Single replacements in a minibinder against a DNA transposition protein

The target is a DNA transposition protein from Thalassospira.

Target sequence: MVKARGDNTTLDLLTEWNPPAVAVRFTQPERVRGSSFSQRISRAVSEVLKDCGKTREEIAAAMSEYTGEEVTKNILDAYSSMARESHTISLERAFALLHATGDARIFGMELERFDLAVIPERYLGAVDDAMIEDQREQLRKSQLAARRRWKGSAR

Starting binder: SSGSFILIMVKSGIPIPLSKSGFSSVEEAERVFEERAEEILKNVPEENREVLREFFKELLKYMKKEMES

Predicted starting complex, target first:
């Protein structure tokens, strides 16, 4: 459907493609909910490790190779534990975890507040198509608004 | 590959590819990355720019490591 999604007062109705449908995210957000940043990150790490299909030892070894520093299984266990001394995974080690697991859901979760989405590269064409369609609708709406402003003065 | 991702600003559609597809050199990829990251930063509220700048710094390191493999 190529019908305009928005009205003139809100841009969020113009996003025809649904970022949740193609965006990398936790599909059961209650599993990664927490009252603090540390709690949400720890739950998210736990979910990534649970879903990976590799052992924590294998993941830690791949993270160690990526960073060039030793990442032990005990360190991974600490990152995934809610009952910790607020030991939050560093950004560098979050990228190492991404490398080791291929799972970008933590980034999909944390970047939403910045209006950023993580998309599998195979969807780039679909994303481009949706963005082009949105631009066409924006132009059409701008044209209609200009016509409304002109109507009373088109004399 | 299914392991490749892009990062996109939802409202503006500015993509940052996280793979080496379409680049002939690391220097070219880095230049395009920096241009796209700065473009995204202009569209983000000022209070979030420093945090995102640090994120983009680490993301660039990640992308460059993926290009080596």

All structures and binding effects here are predicted by computer, not measured in a laboratory.

1. Does E58V, replacing a binder glutamate in helix 2 that lies against the target's L91 and F95, favour binding or disfavour it? It strongly disfavours predicted binding, so the starting design remains the running best. The variant cannot be placed reliably on the target. Valine is shorter and less suited to helices, so it may lose reach and unsettle this one.

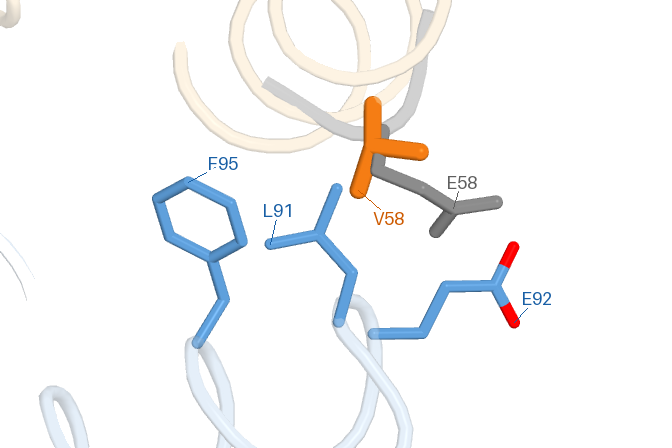
E58V beside target L91, E92 and F95, with the old side chain grey, the new one orange and target residues blue. Only one of the repeated predictions is pictured each time, with dashes for its possible hydrogen bonds; the text follows the consensus of the predictions, so the two can differ.

2. True or false: M9S, at a binder strand 1 position resting on target L116, weakens binding? False; predicted binding is stronger, and M9S joins the running best. Serine only grazes target D115 and L116, but binder V10 now meets L116 and binder K11 forms a salt bridge with D115. A small side chain with a hydroxyl may help the adjoining loop settle.

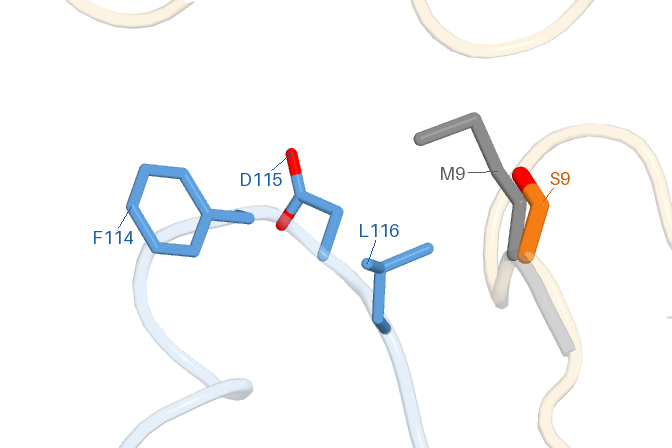
M9S with target F114, D115 and L116.

3. S4G alters a binder loop residue that touches target E121 and shares a backbone hydrogen bond with it: keep or toss, binding-wise? Either, as computed binding is about the same; the running best retains S4. Glycine keeps the hydrogen bond without the packing, which suggests that the side chain adds little.

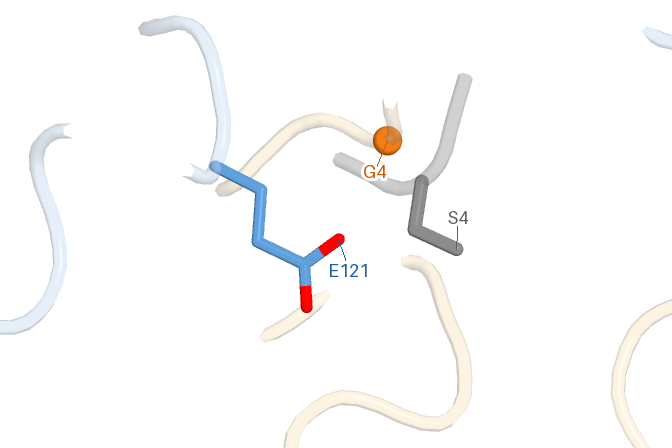
S4G next to target E121.

4. Binder I8, in strand 1, touches target A117 and hydrogen-bonds to it backbone to backbone. Does I8Y favour binding or disfavour it? Favours it, in the prediction, and the running best now carries M9S and I8Y. Tyrosine preserves the backbone bond and reaches target P19, I119 and V127, although binder V10 and I40 ease off target L116. Its large ring probably covers a nonpolar patch beyond isoleucine's reach.

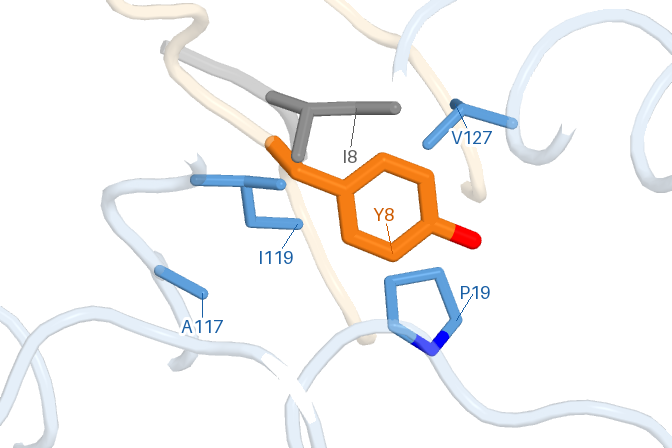
I8Y among target P19, A117, I119 and V127.

5. True or false: P15Y, where the binder's strand 2 meets target V127 and M131, makes a weaker binder? False; modelled binding barely shifts, and P15 stays. Tyrosine holds those contacts, adds target L124 and hydrogen-bonds to target D128. Elsewhere, binder S21 bonds to target E121 while binder I6 loses its packing against target I119. The gains and the loss may cancel.

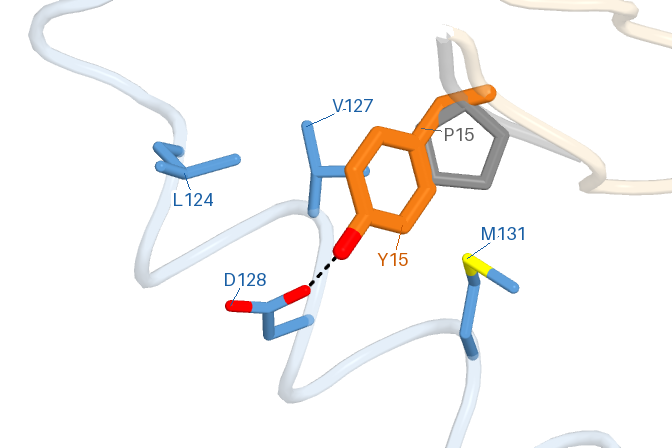
P15Y with target L124, V127, D128 and M131.

6. L7I reshapes a binder strand 1 side chain that leans on target L116: keep or toss? Toss; predicted binding worsens. Isoleucine still touches L116 and adds target L111, so the contacts do not explain the decline. Branching nearer the backbone may fit less comfortably here.

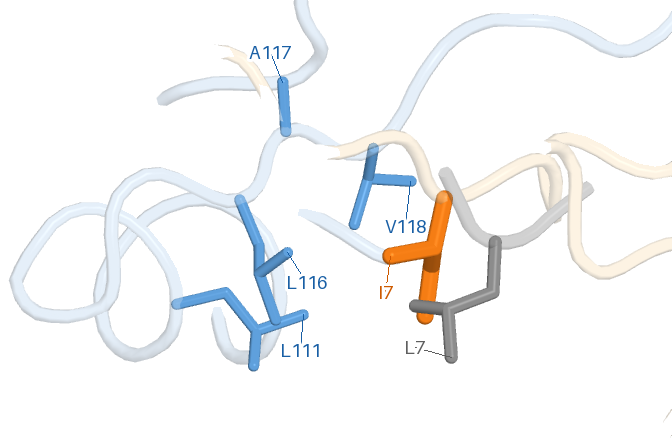
L7I near target L111, L116, A117 and V118.

7. Does Y8H, exchanging the binder ring that covers target P19, I119 and V127, favour binding or disfavour it? It is predicted to disfavour it greatly, so Y8 stays. Histidine keeps the backbone bond to target A117 and touches target V127 and M131, while binder I40 returns to target L116. However, the ring leaves P19 and I119, probably being too small and polar to cover that patch.

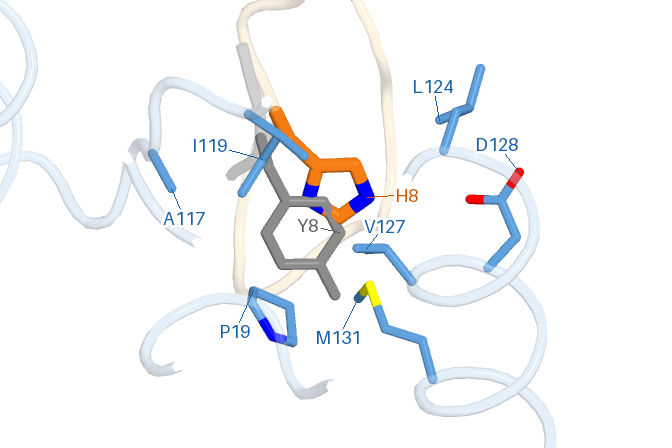
Y8H amid target P19, A117, I119, V127 and M131.

8. Binder V10, in a loop, touches target P20 and D115 and bonds to the latter's backbone. True or false: V10D weakens binding? True; computed binding is weaker, and V10 is retained. Aspartate finds no lasting contact, and binder Y8 loses target V127. New contacts from binder F5, L7 and S21 to target L98, V118 and E121, respectively, do not compensate. Repulsion from the negatively charged D115 is a plausible cause.

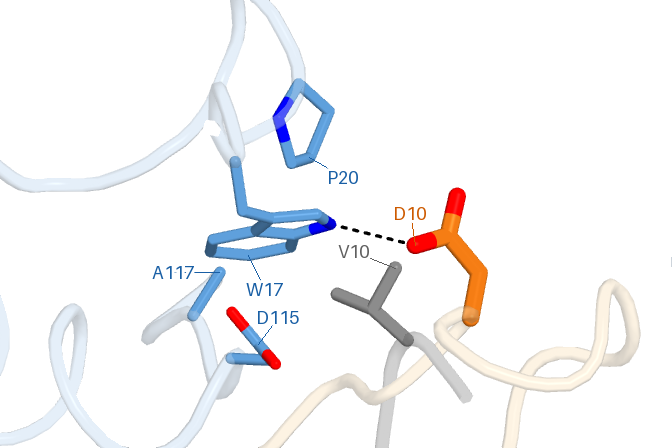
V10D with target W17, P20, D115 and A117.

9. Y8D replaces the binder tyrosine lying across target P19, I119 and V127: keep or toss, binding-wise? Toss; binding is expected to worsen sharply. No dependable bound arrangement emerges, so the new contacts are unknown. A short, charged side chain is presumably a poor match for this nonpolar surface.

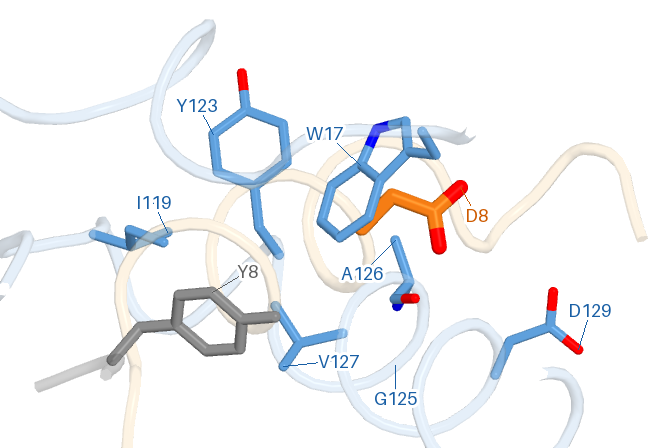
Y8D overlaid on the earlier design's pose, near target W17, I119, Y123, V127 and D129.

10. Does S4T, where the binder's backbone hydrogen-bonds to that of target E121, favour binding or disfavour it? Neither, it seems from the prediction, and the running best is unchanged. Threonine makes the same bond as serine and glycine, so this position appears to work through its backbone.

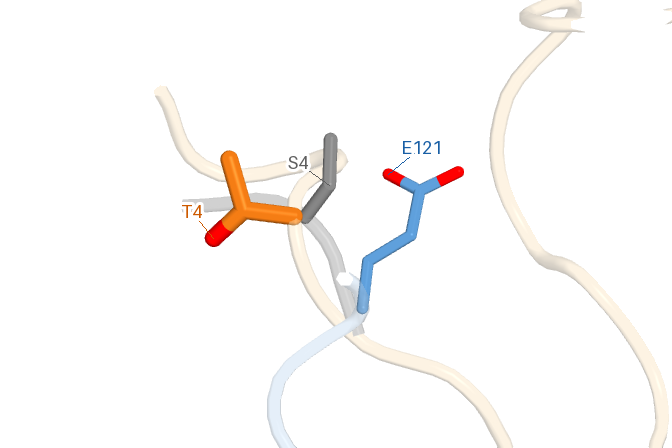
S4T beside target E121.

11. True or false: I40W, at a binder helix 1 position that just brushes target L116, weakens binding? True; modelled binding becomes far weaker, and I40 stays. Tryptophan makes fuller contact with L116, which does not account for the loss. Its bulk may disturb the packing within the binder.

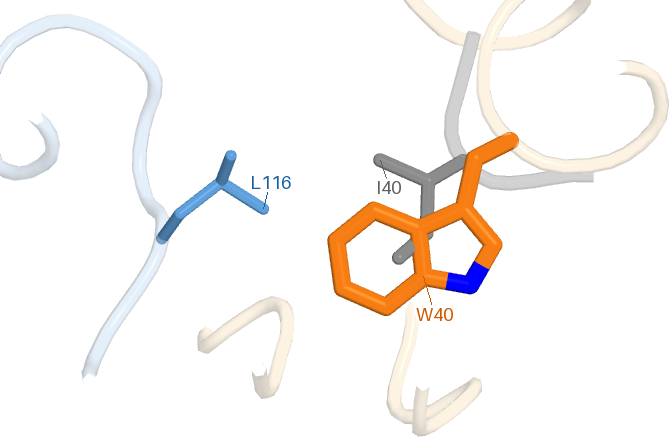
I40W next to target L116.

12. S9A changes the binder serine that lightly touches target D115 and L116: keep or toss? Toss; predicted binding is much worse, and the binder's placement becomes uncertain. Since alanine is also small, size alone seems not to explain serine's advantage over methionine. The hydroxyl may support the local shape, though no target contact establishes this.

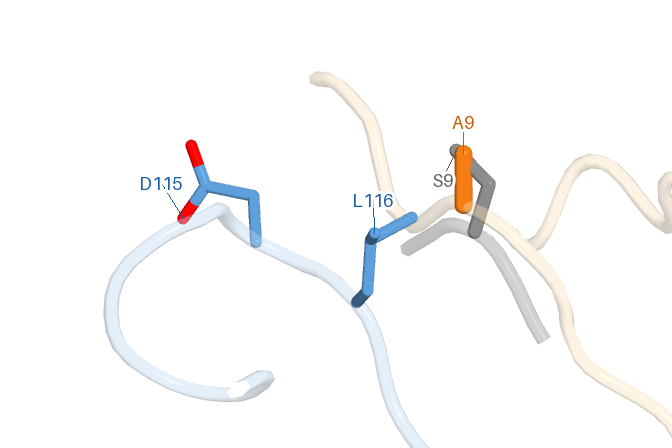
S9A with target D115 and L116.

13. Binder F55, in helix 2, nestles against target F95, F107 and L111. Does F55M favour binding or disfavour it? Disfavours it, as computed, so F55 remains. Methionine touches target L91 and L111 but leaves the phenylalanines. A flexible chain probably cannot match a flat ring against these aromatic neighbours.

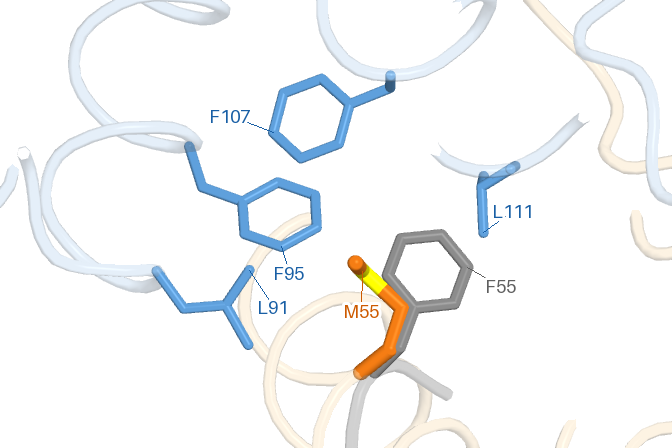
F55M among target L91, F95, F107 and L111.

14. True or false: F55T, replacing that same binder ring against target F95, F107 and L111, makes a weaker binder? True; it is predicted to be much weaker, and the running best stands. The modelled complex is too uncertain to read contacts from. Threonine is shorter and more polar than methionine, and likely fills this hydrophobic site even less well.

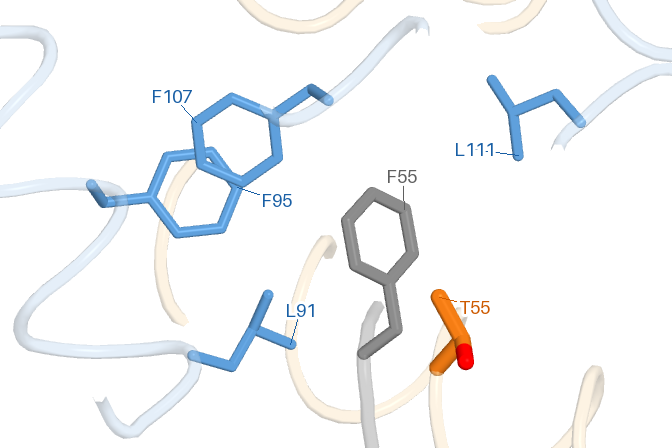
F55T with target L91, F95, F107 and L111.

15. L52G swaps out a binder helix 2 leucine resting on target F114: keep or toss, binding-wise? Toss; computed binding falls steeply. Glycine hardly reaches F114. Binder Y8 gains target L124 and D128, and binder K11 bonds to target D115, but binder I6 loses packing with target I119 and binder S19 its bond to target E121. Glycine probably leaves a gap and loosens the helix.

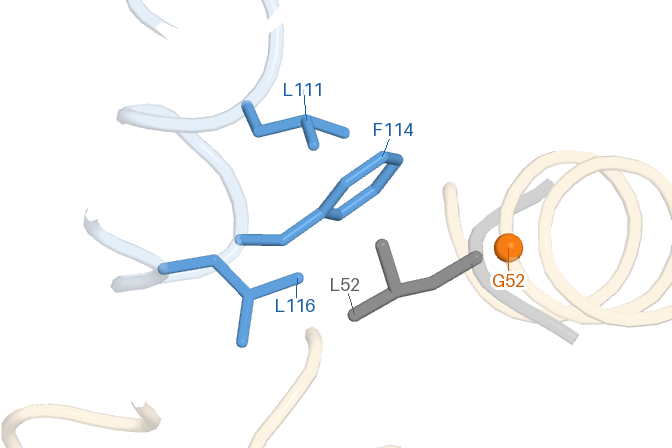
L52G near target L111, F114 and L116.

16. Binder I6, in strand 1, lies against target I119, E121 and L124. Does I6N favour binding or disfavour it? The prediction is that it disfavours it, so I6 is kept. Asparagine preserves the backbone bond to I119 but packs only against L124, while binder I40 regains target L116. A polar amide seems less able to cover this largely nonpolar spot.

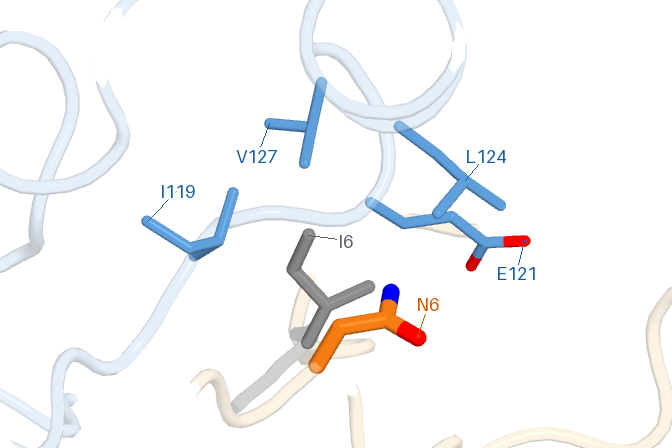
I6N with target I119, E121, L124 and V127.

17. True or false: P17D, at a binder strand 2 proline touching target L124, weakens binding? True; predicted binding is far weaker, and P17 stays. Aspartate sits close to target E121, and binder I6 loses its packing against target I119. The like charges probably repel, compounding the loss of proline's nonpolar, rigid ring.

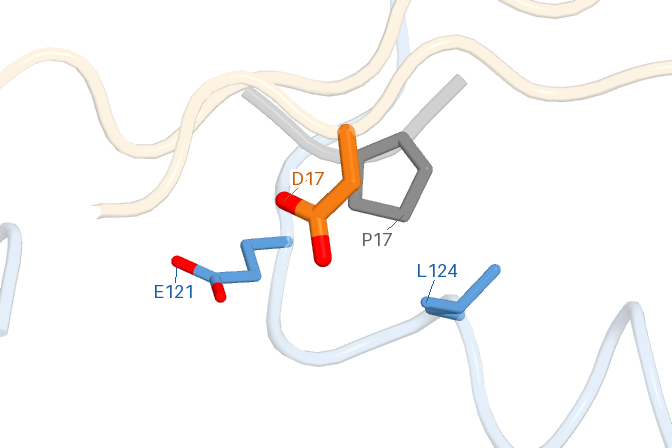
P17D beside target E121 and L124.

The best design overall carries M9S and I8Y and is predicted to bind better than the starting design.

Final binder: SSGSFILYSVKSGIPIPLSKSGFSSVEEAERVFEERAEEILKNVPEENREVLREFFKELLKYMKKEMES

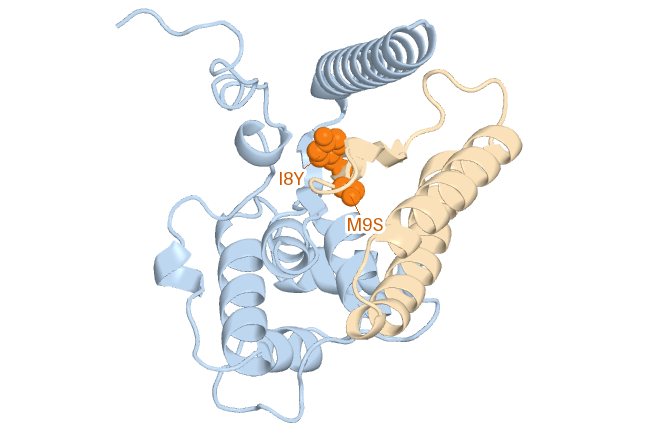
The final complex, with the target pale blue, the binder pale orange and side chains that differ from the start as orange spheres.

What does this target want from a binder? The predictions favour a strand and its flanking loops that pair with the target's backbone, joining binder positions 4, 6, 8 and 10 to target E121, I119, A117 and D115. Along this binder stretch they prefer nonpolar I6, L7 and V10, serine at 9, and a tyrosine at 8 that spans target P19, I119 and V127. Nearby, binder P17 suits target L124.

On the binder's helix 2, they favour leucine at 52 against target F114, an aromatic ring at 55 against target F95, F107 and L111, and glutamate over valine at 58. Binder Y62, K65 and E66 extend the interface around target Y66 and H99, but their preferences are untested.

Binder positions 4 and 15 tolerate the replacements tried. The predictions argue against negative charge near target D115 or E121, smaller or more polar side chains at the main hydrophobic contacts, alanine at binder position 9, and tryptophan's bulk at binder position 40.